Client: My target is the Activator of Hsp90 ATPase homologue 1/2-like C-terminal domain-containing protein from Micrococcaceae: MGISVRDEESGLQFSRVFDAPPEVVFACLTQPEHLTHFWARLGASAPTDDIRIDPRPGGRFETLIINNESGATYATRSVFLEVQAPNSLVWHEKHTNMTVSITLAALPAGKTLFHLHQTNVPDIVRLPRNQAGFKTTLDKLADYLHHLTQGAQQ

My starting design is a 65-residue minibinder: MSPERRARVEELRPKVEVVASYLGGAPGPLKDVKFTDEEIKAMLKLLQKMGVEISLDDLLEVIKT

Structure prediction before any mutation:
């Protein structure tokens, strides 16, 4: 199941079906030991020790992203606005001034409909190169979730 | 390049690298990336929105050095 994208004046929307239930996807999105495996586009890394995440209203969500080839680094700084486990996360990204809203809806057979909506999106984030980079993050998450569920089935 | 200009370029470089990071898939150092005109314009706009005092000439020099 691929990634669906809507690029509208009001924002960007990404949708994807993941092969894991919402509780598992939510845990992956909120715990540093999971985030480090997928939270960065292909070719970049987010070291566990530099991830700070407190998933509650007013809590911080902060990472350090490292480009694996160049070594260039940048920080992401966000604050949670809303957290309702296992179905909803909303945060404001200080570094882009965007708001990100994620919903996780249960589907049959232990799957999740993931929907992400970005609002107040800077022009640079709308560009094809940026959208392609974010899609690779979602691909990494899908692969990581597959690994977790296959390990549990063993 | 004058010492003042060099210092200015190096002051700006980390900020430019932050906004360039949003153009995912860029391999390696900024000077090795072929940014489109649209990408350069978007980078400049975001930098200025973040409060960075930067001209197009500044940005182009950071990218090429």
């Amino acid at each position: 199941m691929g990634i669906s994208v809507r690029d509208e004046e009001s924002g960007l929307q990404f949708s994807r079906v993941f092969d894991a239930p919402p509780e598992v996807v939510f845990a992956c999105l909120t715990q540093p030991e999971h985030l480090t495996h997928f939270w960065a586009r292909l070719g970049a890394s987010a070291p566990t020790d530099d991830i700070r995440i407190d998933p509650r209203p007013g809590g911080r969500f902060e990472t350090l992203i490292i480009n694996n080839e160049s070594g260039a680094t940048y920080a992401t700084r966000s604050v949670f606005l809303e957290v309702q486990a296992p179905n909803s996360l909303v945060w404001h990204e200080k570094h882009t001034n965007m708001t990100v809203s994620i919903t996780l809806a249960a589907l049959p057979a232990g799957k999740t409909l993931f929907h992400l909506h970005q609002t107040n999106v800077p022009d640079i984030v709308r560009l094809p190169r940026n959208q392609a980079g974010f899609k690779t993050t979602l691909d990494k998450l899908a692969d990581y979730l597959h690994h977790l569920t296959q390990g549990a089935q063993q | 390049m004058s010492p003042e200009r060099r210092a200015r370029v190096e002051e700006l470089r980390p900020k430019v690298e932050v906004v360039a990071s949003y153009l995912g898939g860029a391999p390696g150092p900024l000077k090795d990336v072929k940014f489109t005109d649209e990408e350069i314009k978007a980078m400049l706009k975001l930098l200025q929105k973040m409060g960075v005092e930067i001209s197009l000439d500044d940005l182009l020099e950071v990218i090429k050095t």

How does it sit?

Consultant: The binder's first helix sets S21, Y22 and L23 against the target's Y74, T96, I124, L127 and R129. Its second helix covers target D123, I124 and L127, with salt bridges from binder E39 and K45 to target R129 and D123, respectively. Every structure and binding verdict here is computed rather than measured.

Client: Binder E39 lies against target L127 while pairing with R129. I only have budget for predicted gains in binding. Does E39→Q qualify?

Consultant: It doesn't; predicted binding falls sharply. The mutant has no reliable placement on the target. Glutamine is similar in size but neutral, which suggests that the charge matters.

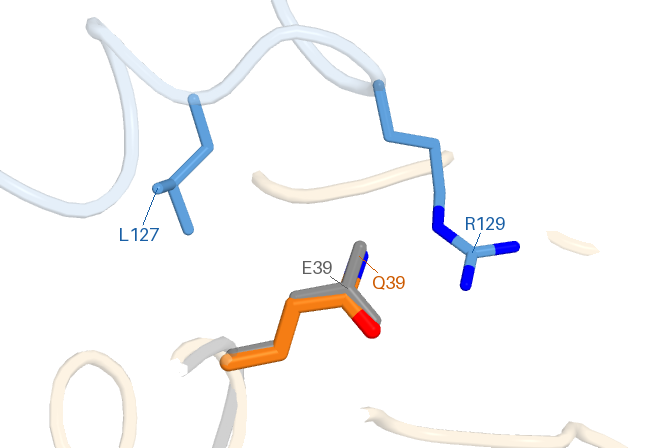
E39→Q overlaid on the parent's pose, with the old side chain gray, the new one orange, and target L127 and R129 blue. Only one of the repeated predictions is pictured each time, with dashes for its possible hydrogen bonds; the text goes by what most predictions agree on, which may be fewer bonds.

Client: Compare E39→P, at that same salt bridge, with the parent. Which is expected to bind more tightly?

Consultant: The parent, by far. No convincing complex emerges. Proline removes the charge and probably also disturbs the second helix.

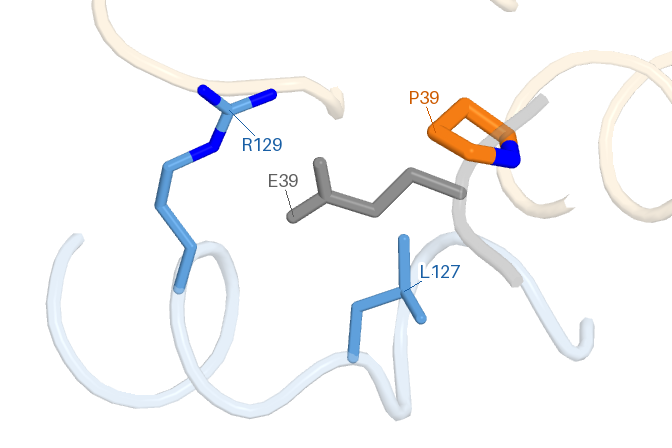
E39→P beside target L127 and R129.

Client: Binder F35, in the loop, only grazes target R129. Is F35→D tolerated without loss of predicted affinity?

Consultant: No, predicted affinity is lost. The docking becomes uncertain, so contacts cannot explain it. Phenylalanine may support the binder's own fold in a way a small acid cannot.

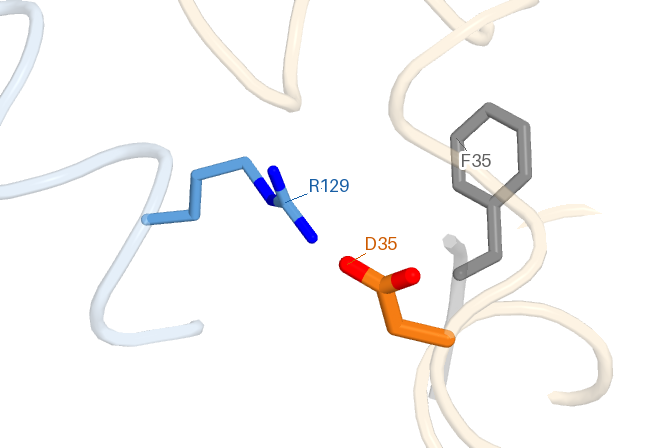
F35→D overlaid on the parent's pose, near target R129.

Client: Next door, binder K34 hydrogen-bonds through its backbone to target R129. Might K34→N make a weaker binder in the model?

Consultant: Not weaker; the prediction is about the same. Asparagine keeps that bond, which presumably depends little on the side chain. The parent retains K34.

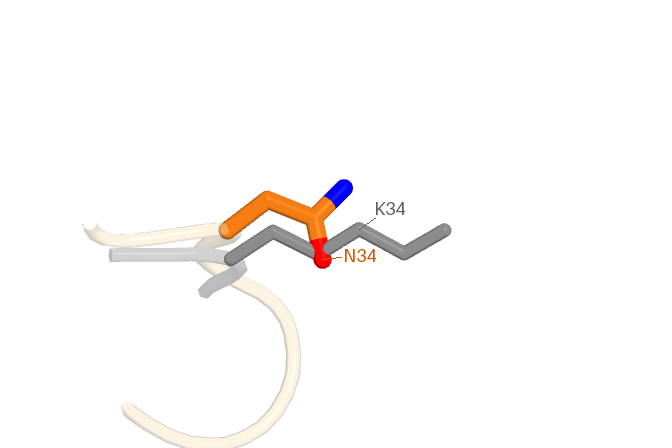
K34→N, with no target residue close enough to be drawn.

Client: Binder A42, in the second helix, rests against target D123 and I124. Is complex formation predicted to be favoured or disfavoured by A42→V?

Consultant: Strongly disfavoured. The mutant finds no dependable pose. Branched valine may crowd a close contact, and it also suits helices less well than alanine.

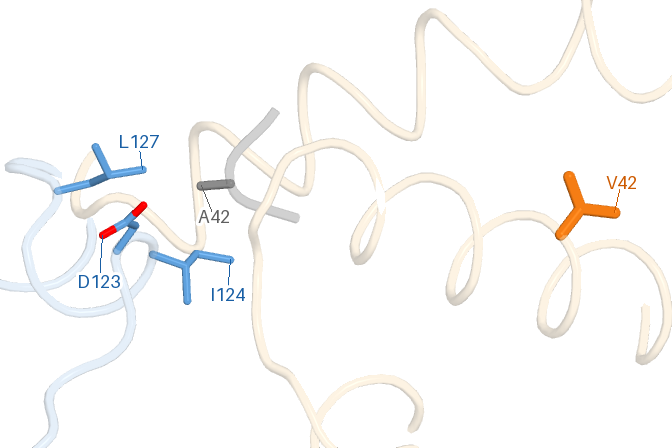
A42→V overlaid on the parent's pose, with target D123, I124 and L127.

Client: Binder V18, in the first helix, just brushes target Y74. Does V18→G earn a place in my budget?

Consultant: It does; predicted binding rises greatly, and this becomes the parent. G18 only skims target A72, T73 and Y74, but binder V19 now meets Y74, binder S21 hydrogen-bonds to target N67, and binder M50 reaches target H95. Binder E38 leaves target L127. Removing the side chain seems to let the helix settle against the target's strands.

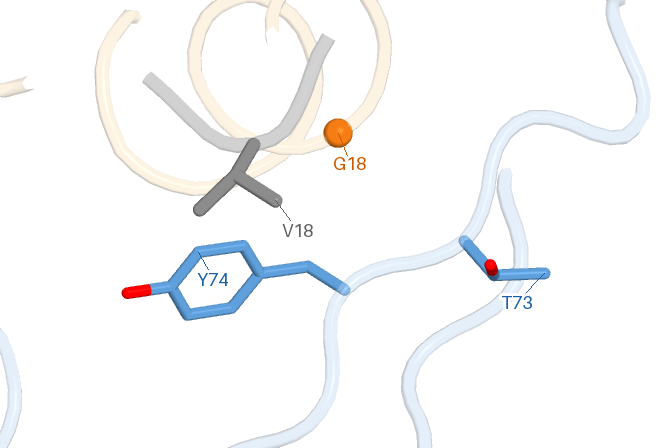
V18→G beside target T73 and Y74.

Client: Take A42→V on this new background, again replacing the alanine facing target D123 and I124. Which should bind more tightly, mutant or parent?

Consultant: The parent is predicted to. Valine touches target D123, I124 and L127, and binder E39 adds contact with target R129, but the recently gained contacts of binder V19, S21 and M50 vanish. Extra bulk here may shift the whole binder.

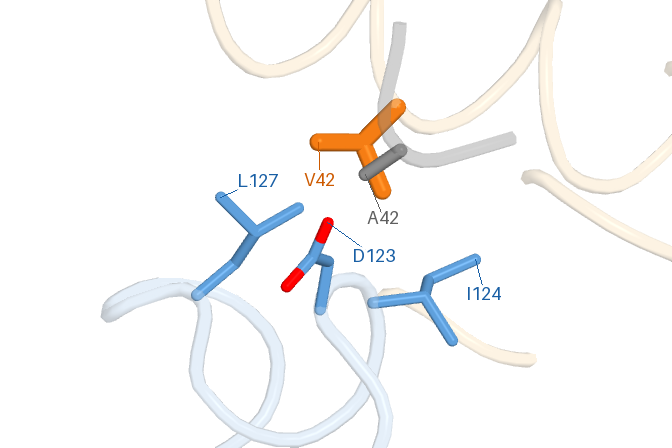
A42→V with target D123, I124 and L127.

Client: Binder loop residue P27 lightly touches target N67, E69 and R129. Is P27→Q tolerated?

Consultant: No, modelled affinity drops. Glutamine hydrogen-bonds to the backbone of target L42, and binder Y22 to target Y74, yet binder V19 loses Y74 and binder S21 loses its bond to target N67. Proline's rigidity may be worth more than the new bonds.

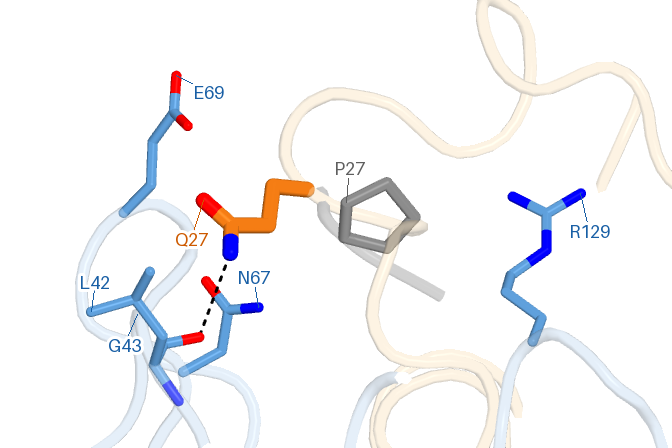
P27→Q among target L42, G43, N67, E69 and R129.

Client: Binder G18 skims target A72, T73 and Y74. I wonder whether G18→A weakens predicted binding.

Consultant: Yes, greatly. Alanine contacts target Y74, and binder Y22, G24 and E38 gain contacts, but those of V19, S21 and M50 go. They are absent with valine too, so even a methyl group apparently blocks the seating that glycine allows.

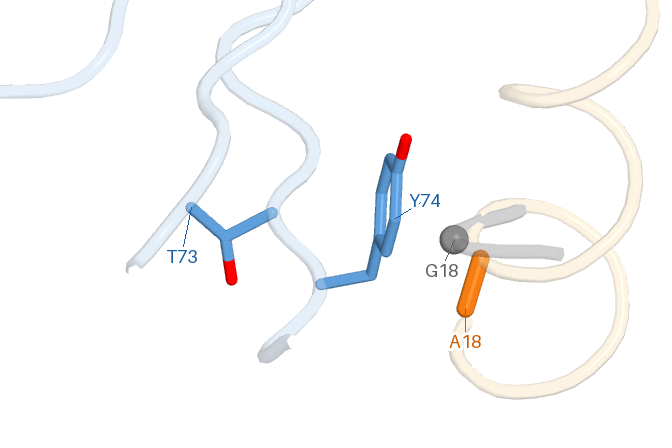
G18→A beside target T73 and Y74.

Client: Binder L23, in the first helix, nestles against target Y74, T96 and I124, with a backbone hydrogen bond to N130. Does L23→F favour or disfavour the modelled complex?

Consultant: It favours it, and the edit joins the parent. Phenylalanine keeps those neighbours, adds target V125 and bonds backbone to backbone with N130. Binder A26 gains a backbone bond to target N67, and binder L46 meets target T96. The ring probably fills this largely nonpolar patch more completely.

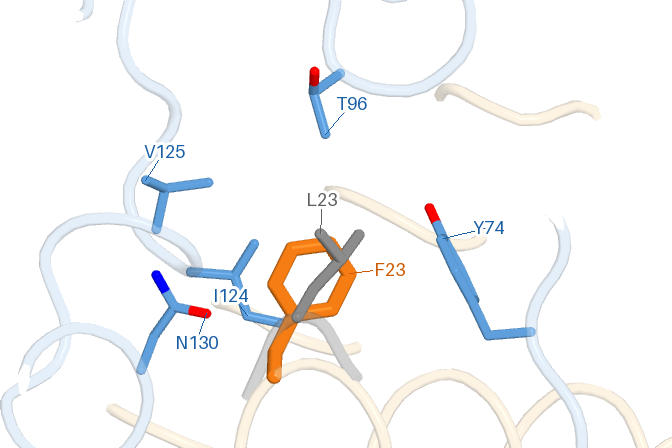
L23→F among target Y74, T96, I124, V125 and N130.

Client: Binder E39 leans on target L127 and R129 and forms its salt bridge. Does E39→D qualify for my budget?

Consultant: It doesn't; computed binding goes down steeply. Aspartate keeps the salt bridge but loses the packing against both residues. Charge alone looks insufficient, and glutamate's extra methylene probably supplies the necessary reach.

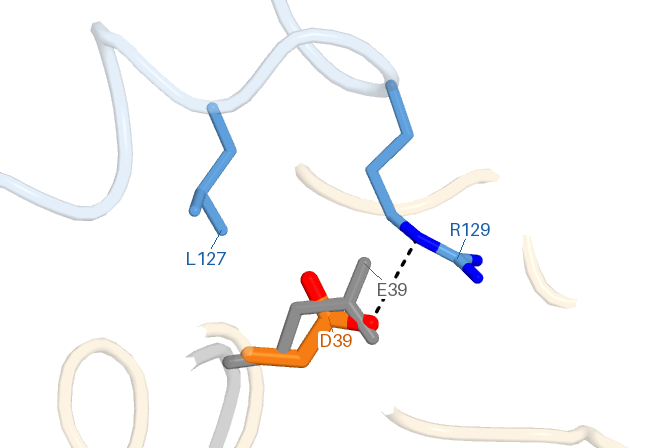
E39→D beside target L127 and R129.

Client: Binder E17, in the first helix, hardly reaches target A72. Between E17→M and the parent, which is the tighter predicted binder?

Consultant: The parent. Methionine settles against A72 and binder S21 against target N67, while binder M50 loses target H95. That may be a poor trade, though the contacts give no clear explanation.

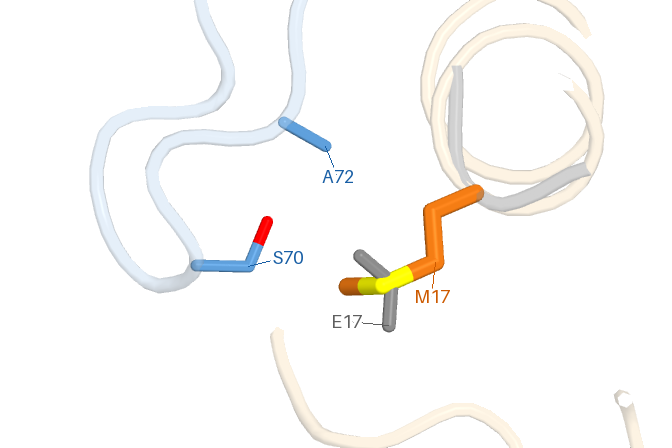
E17→M near target S70 and A72.

Client: Binder A42 currently touches target D123, I124 and L127. Is A42→M tolerated without a predicted cost?

Consultant: No, expected affinity falls. Methionine touches the same residues, but binder K45 loses its salt bridge to D123, and the backbone bond to target R129 passes from binder K34 to G24. The longer side chain may displace its neighbours.

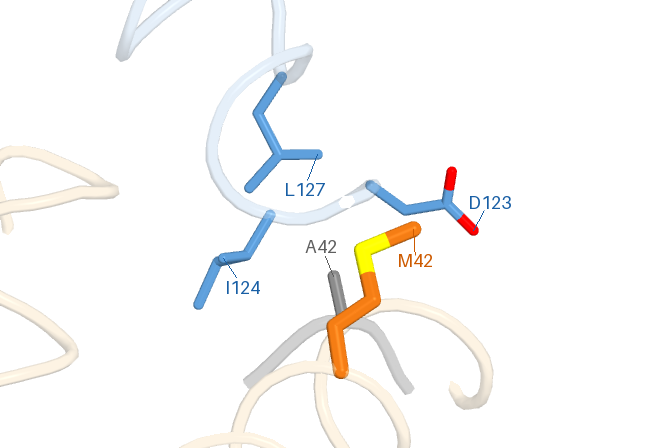
A42→M with target D123, I124 and L127.

Client: Binder F23 lies against target Y74, T96, I124 and V125. Could you tell me whether F23→H is expected to bind more weakly?

Consultant: Not more weakly; the two look equivalent in the model. Histidine loses T96 but keeps the other three and a backbone bond to target N130. It also hydrogen-bonds to Y74, which may offset the lost packing. F23 stays.

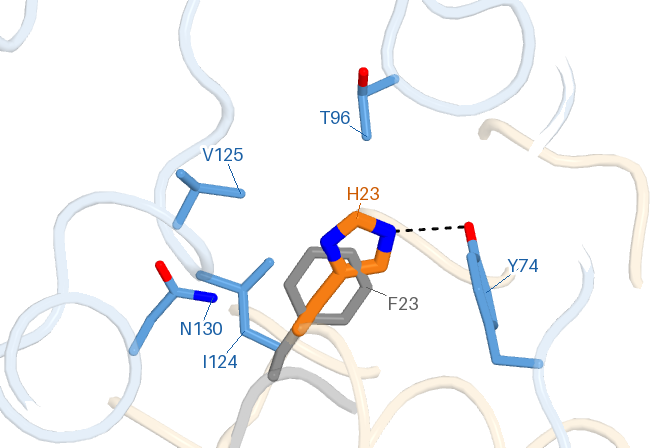
F23→H among target Y74, T96, I124, V125 and N130.

Client: Binder K49, in the second helix, has glancing contact with target H95, T96 and N97. Is complex formation favoured or disfavoured by K49→S?

Consultant: Neither, by prediction. Serine only grazes H95, while binder Y22 and F23 gain backbone bonds to target R41. The lysine seems to contribute little here, though the parent keeps it.

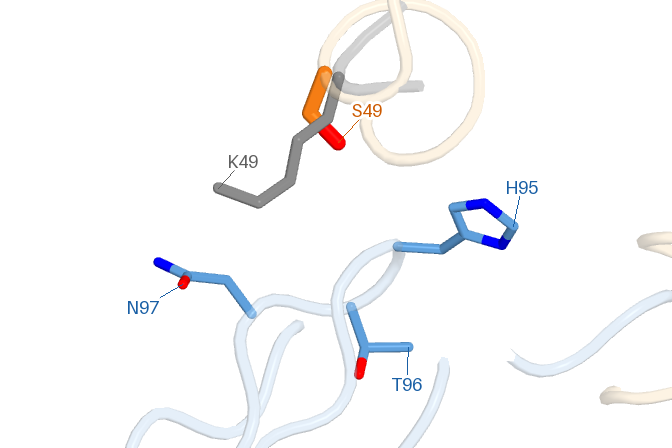
K49→S near target H95, T96 and N97.

Client: Binder S21, in the first helix, hydrogen-bonds to target N67. Is S21→Q worth my budget?

Consultant: It isn't; predicted binding declines. Glutamine lies against N67 and bonds to target S70 instead. Binder Y22 gains a backbone bond to target R41 but leaves T76, and binder A26 loses its bond to N67. Short serine probably fits the bonding around N67 better.

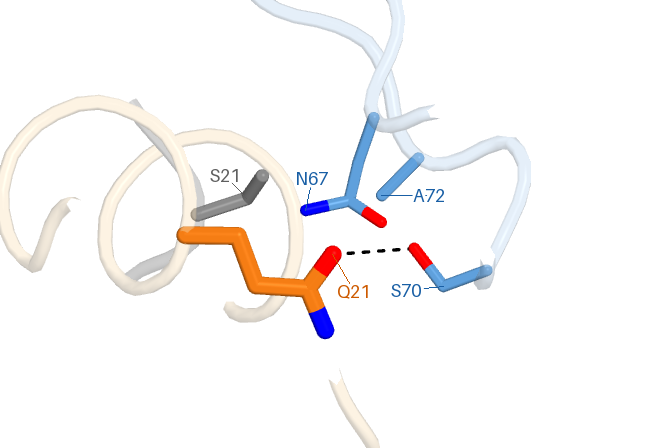
S21→Q with target N67, S70 and A72.

Client: Binder G24, at the end of the first helix, makes a backbone hydrogen bond to target R41. Which is modelled to bind more tightly, G24→F or the parent?

Consultant: The mutant, which becomes the parent. Its ring meets target I124, L127 and R129. The backbones of binder Y22 and F23 now bond to R41, and F23 still bonds to target N130, though no longer backbone to backbone. The gain likely comes from covering nonpolar surface that glycine leaves open.

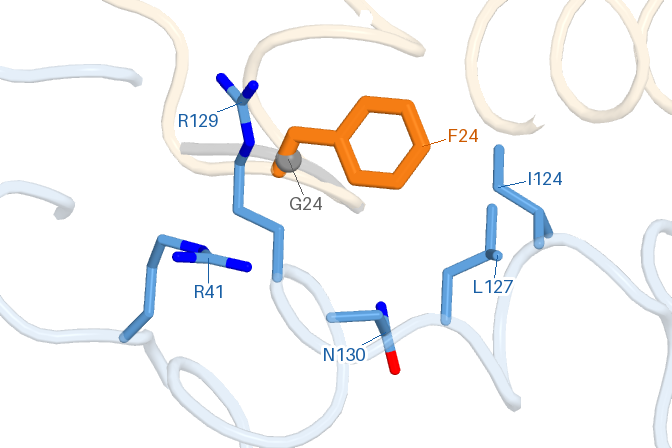
G24→F among target R41, I124, L127, R129 and N130.

Client: Binder E39 still touches target L127 and pairs with R129. Is E39→Y tolerated?

Consultant: No, computed affinity is lost. Tyrosine lies along both and hydrogen-bonds to the R129 backbone. Binder E38 regains L127, and binder F23 its bond to the backbone of target N130. However, the salt bridge and binder K34's bond to R129 disappear, and the new contacts apparently cannot compensate.

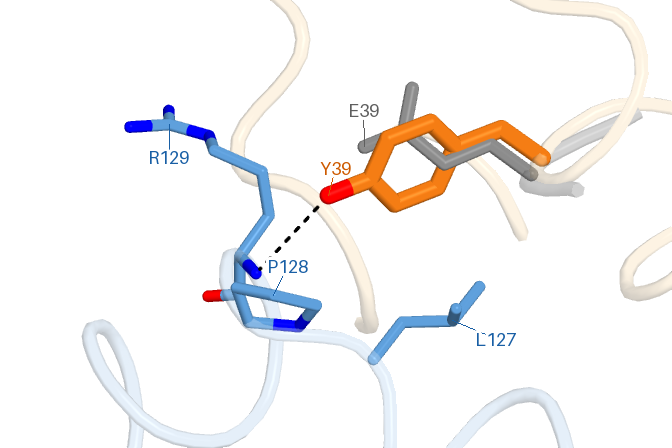
E39→Y beside target L127, P128 and R129.

Client: Binder A42 sits against target D123 and I124 in this parent. Would A42→S weaken predicted binding?

Consultant: No, it comes out about equal, and A42 stays. Serine keeps both contacts. Considered alongside valine and methionine, it suggests that small size matters more here than polarity.

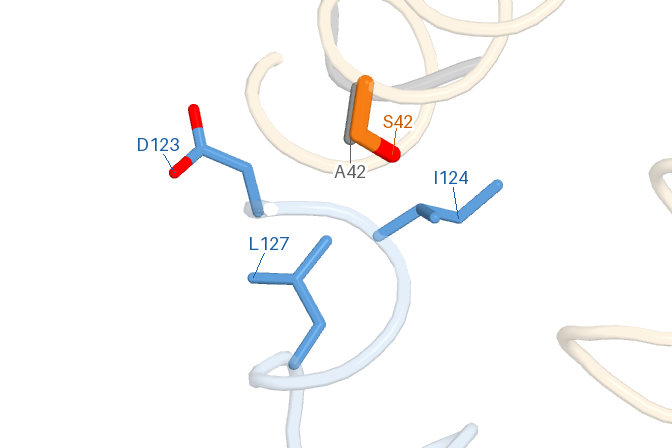
A42→S with target D123, I124 and L127.

Client: Which design is best overall?

Consultant: The one carrying V18→G, L23→F and G24→F, which has a confidently modelled interface and is predicted to bind far better than the start: MSPERRARVEELRPKVEGVASYFFGAPGPLKDVKFTDEEIKAMLKLLQKMGVEISLDDLLEVIKT

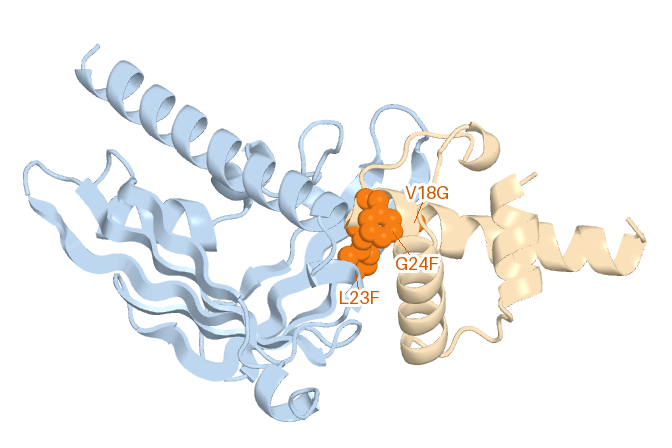
The whole final complex, with the target pale blue, the binder pale orange, and side chains that differ from the start as orange spheres.

Client: So what does this target want from a binder?

Consultant: On the binder's first helix, the predictions favour glycine at 18, facing the target strand around Y74, and a short serine at 21 to bond with target N67. They favour rings at 23 and 24, over the target surface formed by Y74, T96, I124, V125 and L127. Phenylalanine serves at both, and histidine does about as well at 23.

On the second helix, they favour glutamate at 39, which has both the charge for target R129 and the reach for L127, and a small residue at 42, alanine or serine, against target D123 and I124. Binder positions 34 and 49 each accept a smaller polar residue.

The predictions argue against adding bulk at binder positions 18, 21 or 42, shortening or neutralising E39, putting methionine at 17, and swapping the loop's P27 or F35 for polar residues. Avoid judging an edit by its own new contacts, since a local gain in these models often comes with losses elsewhere along the interface.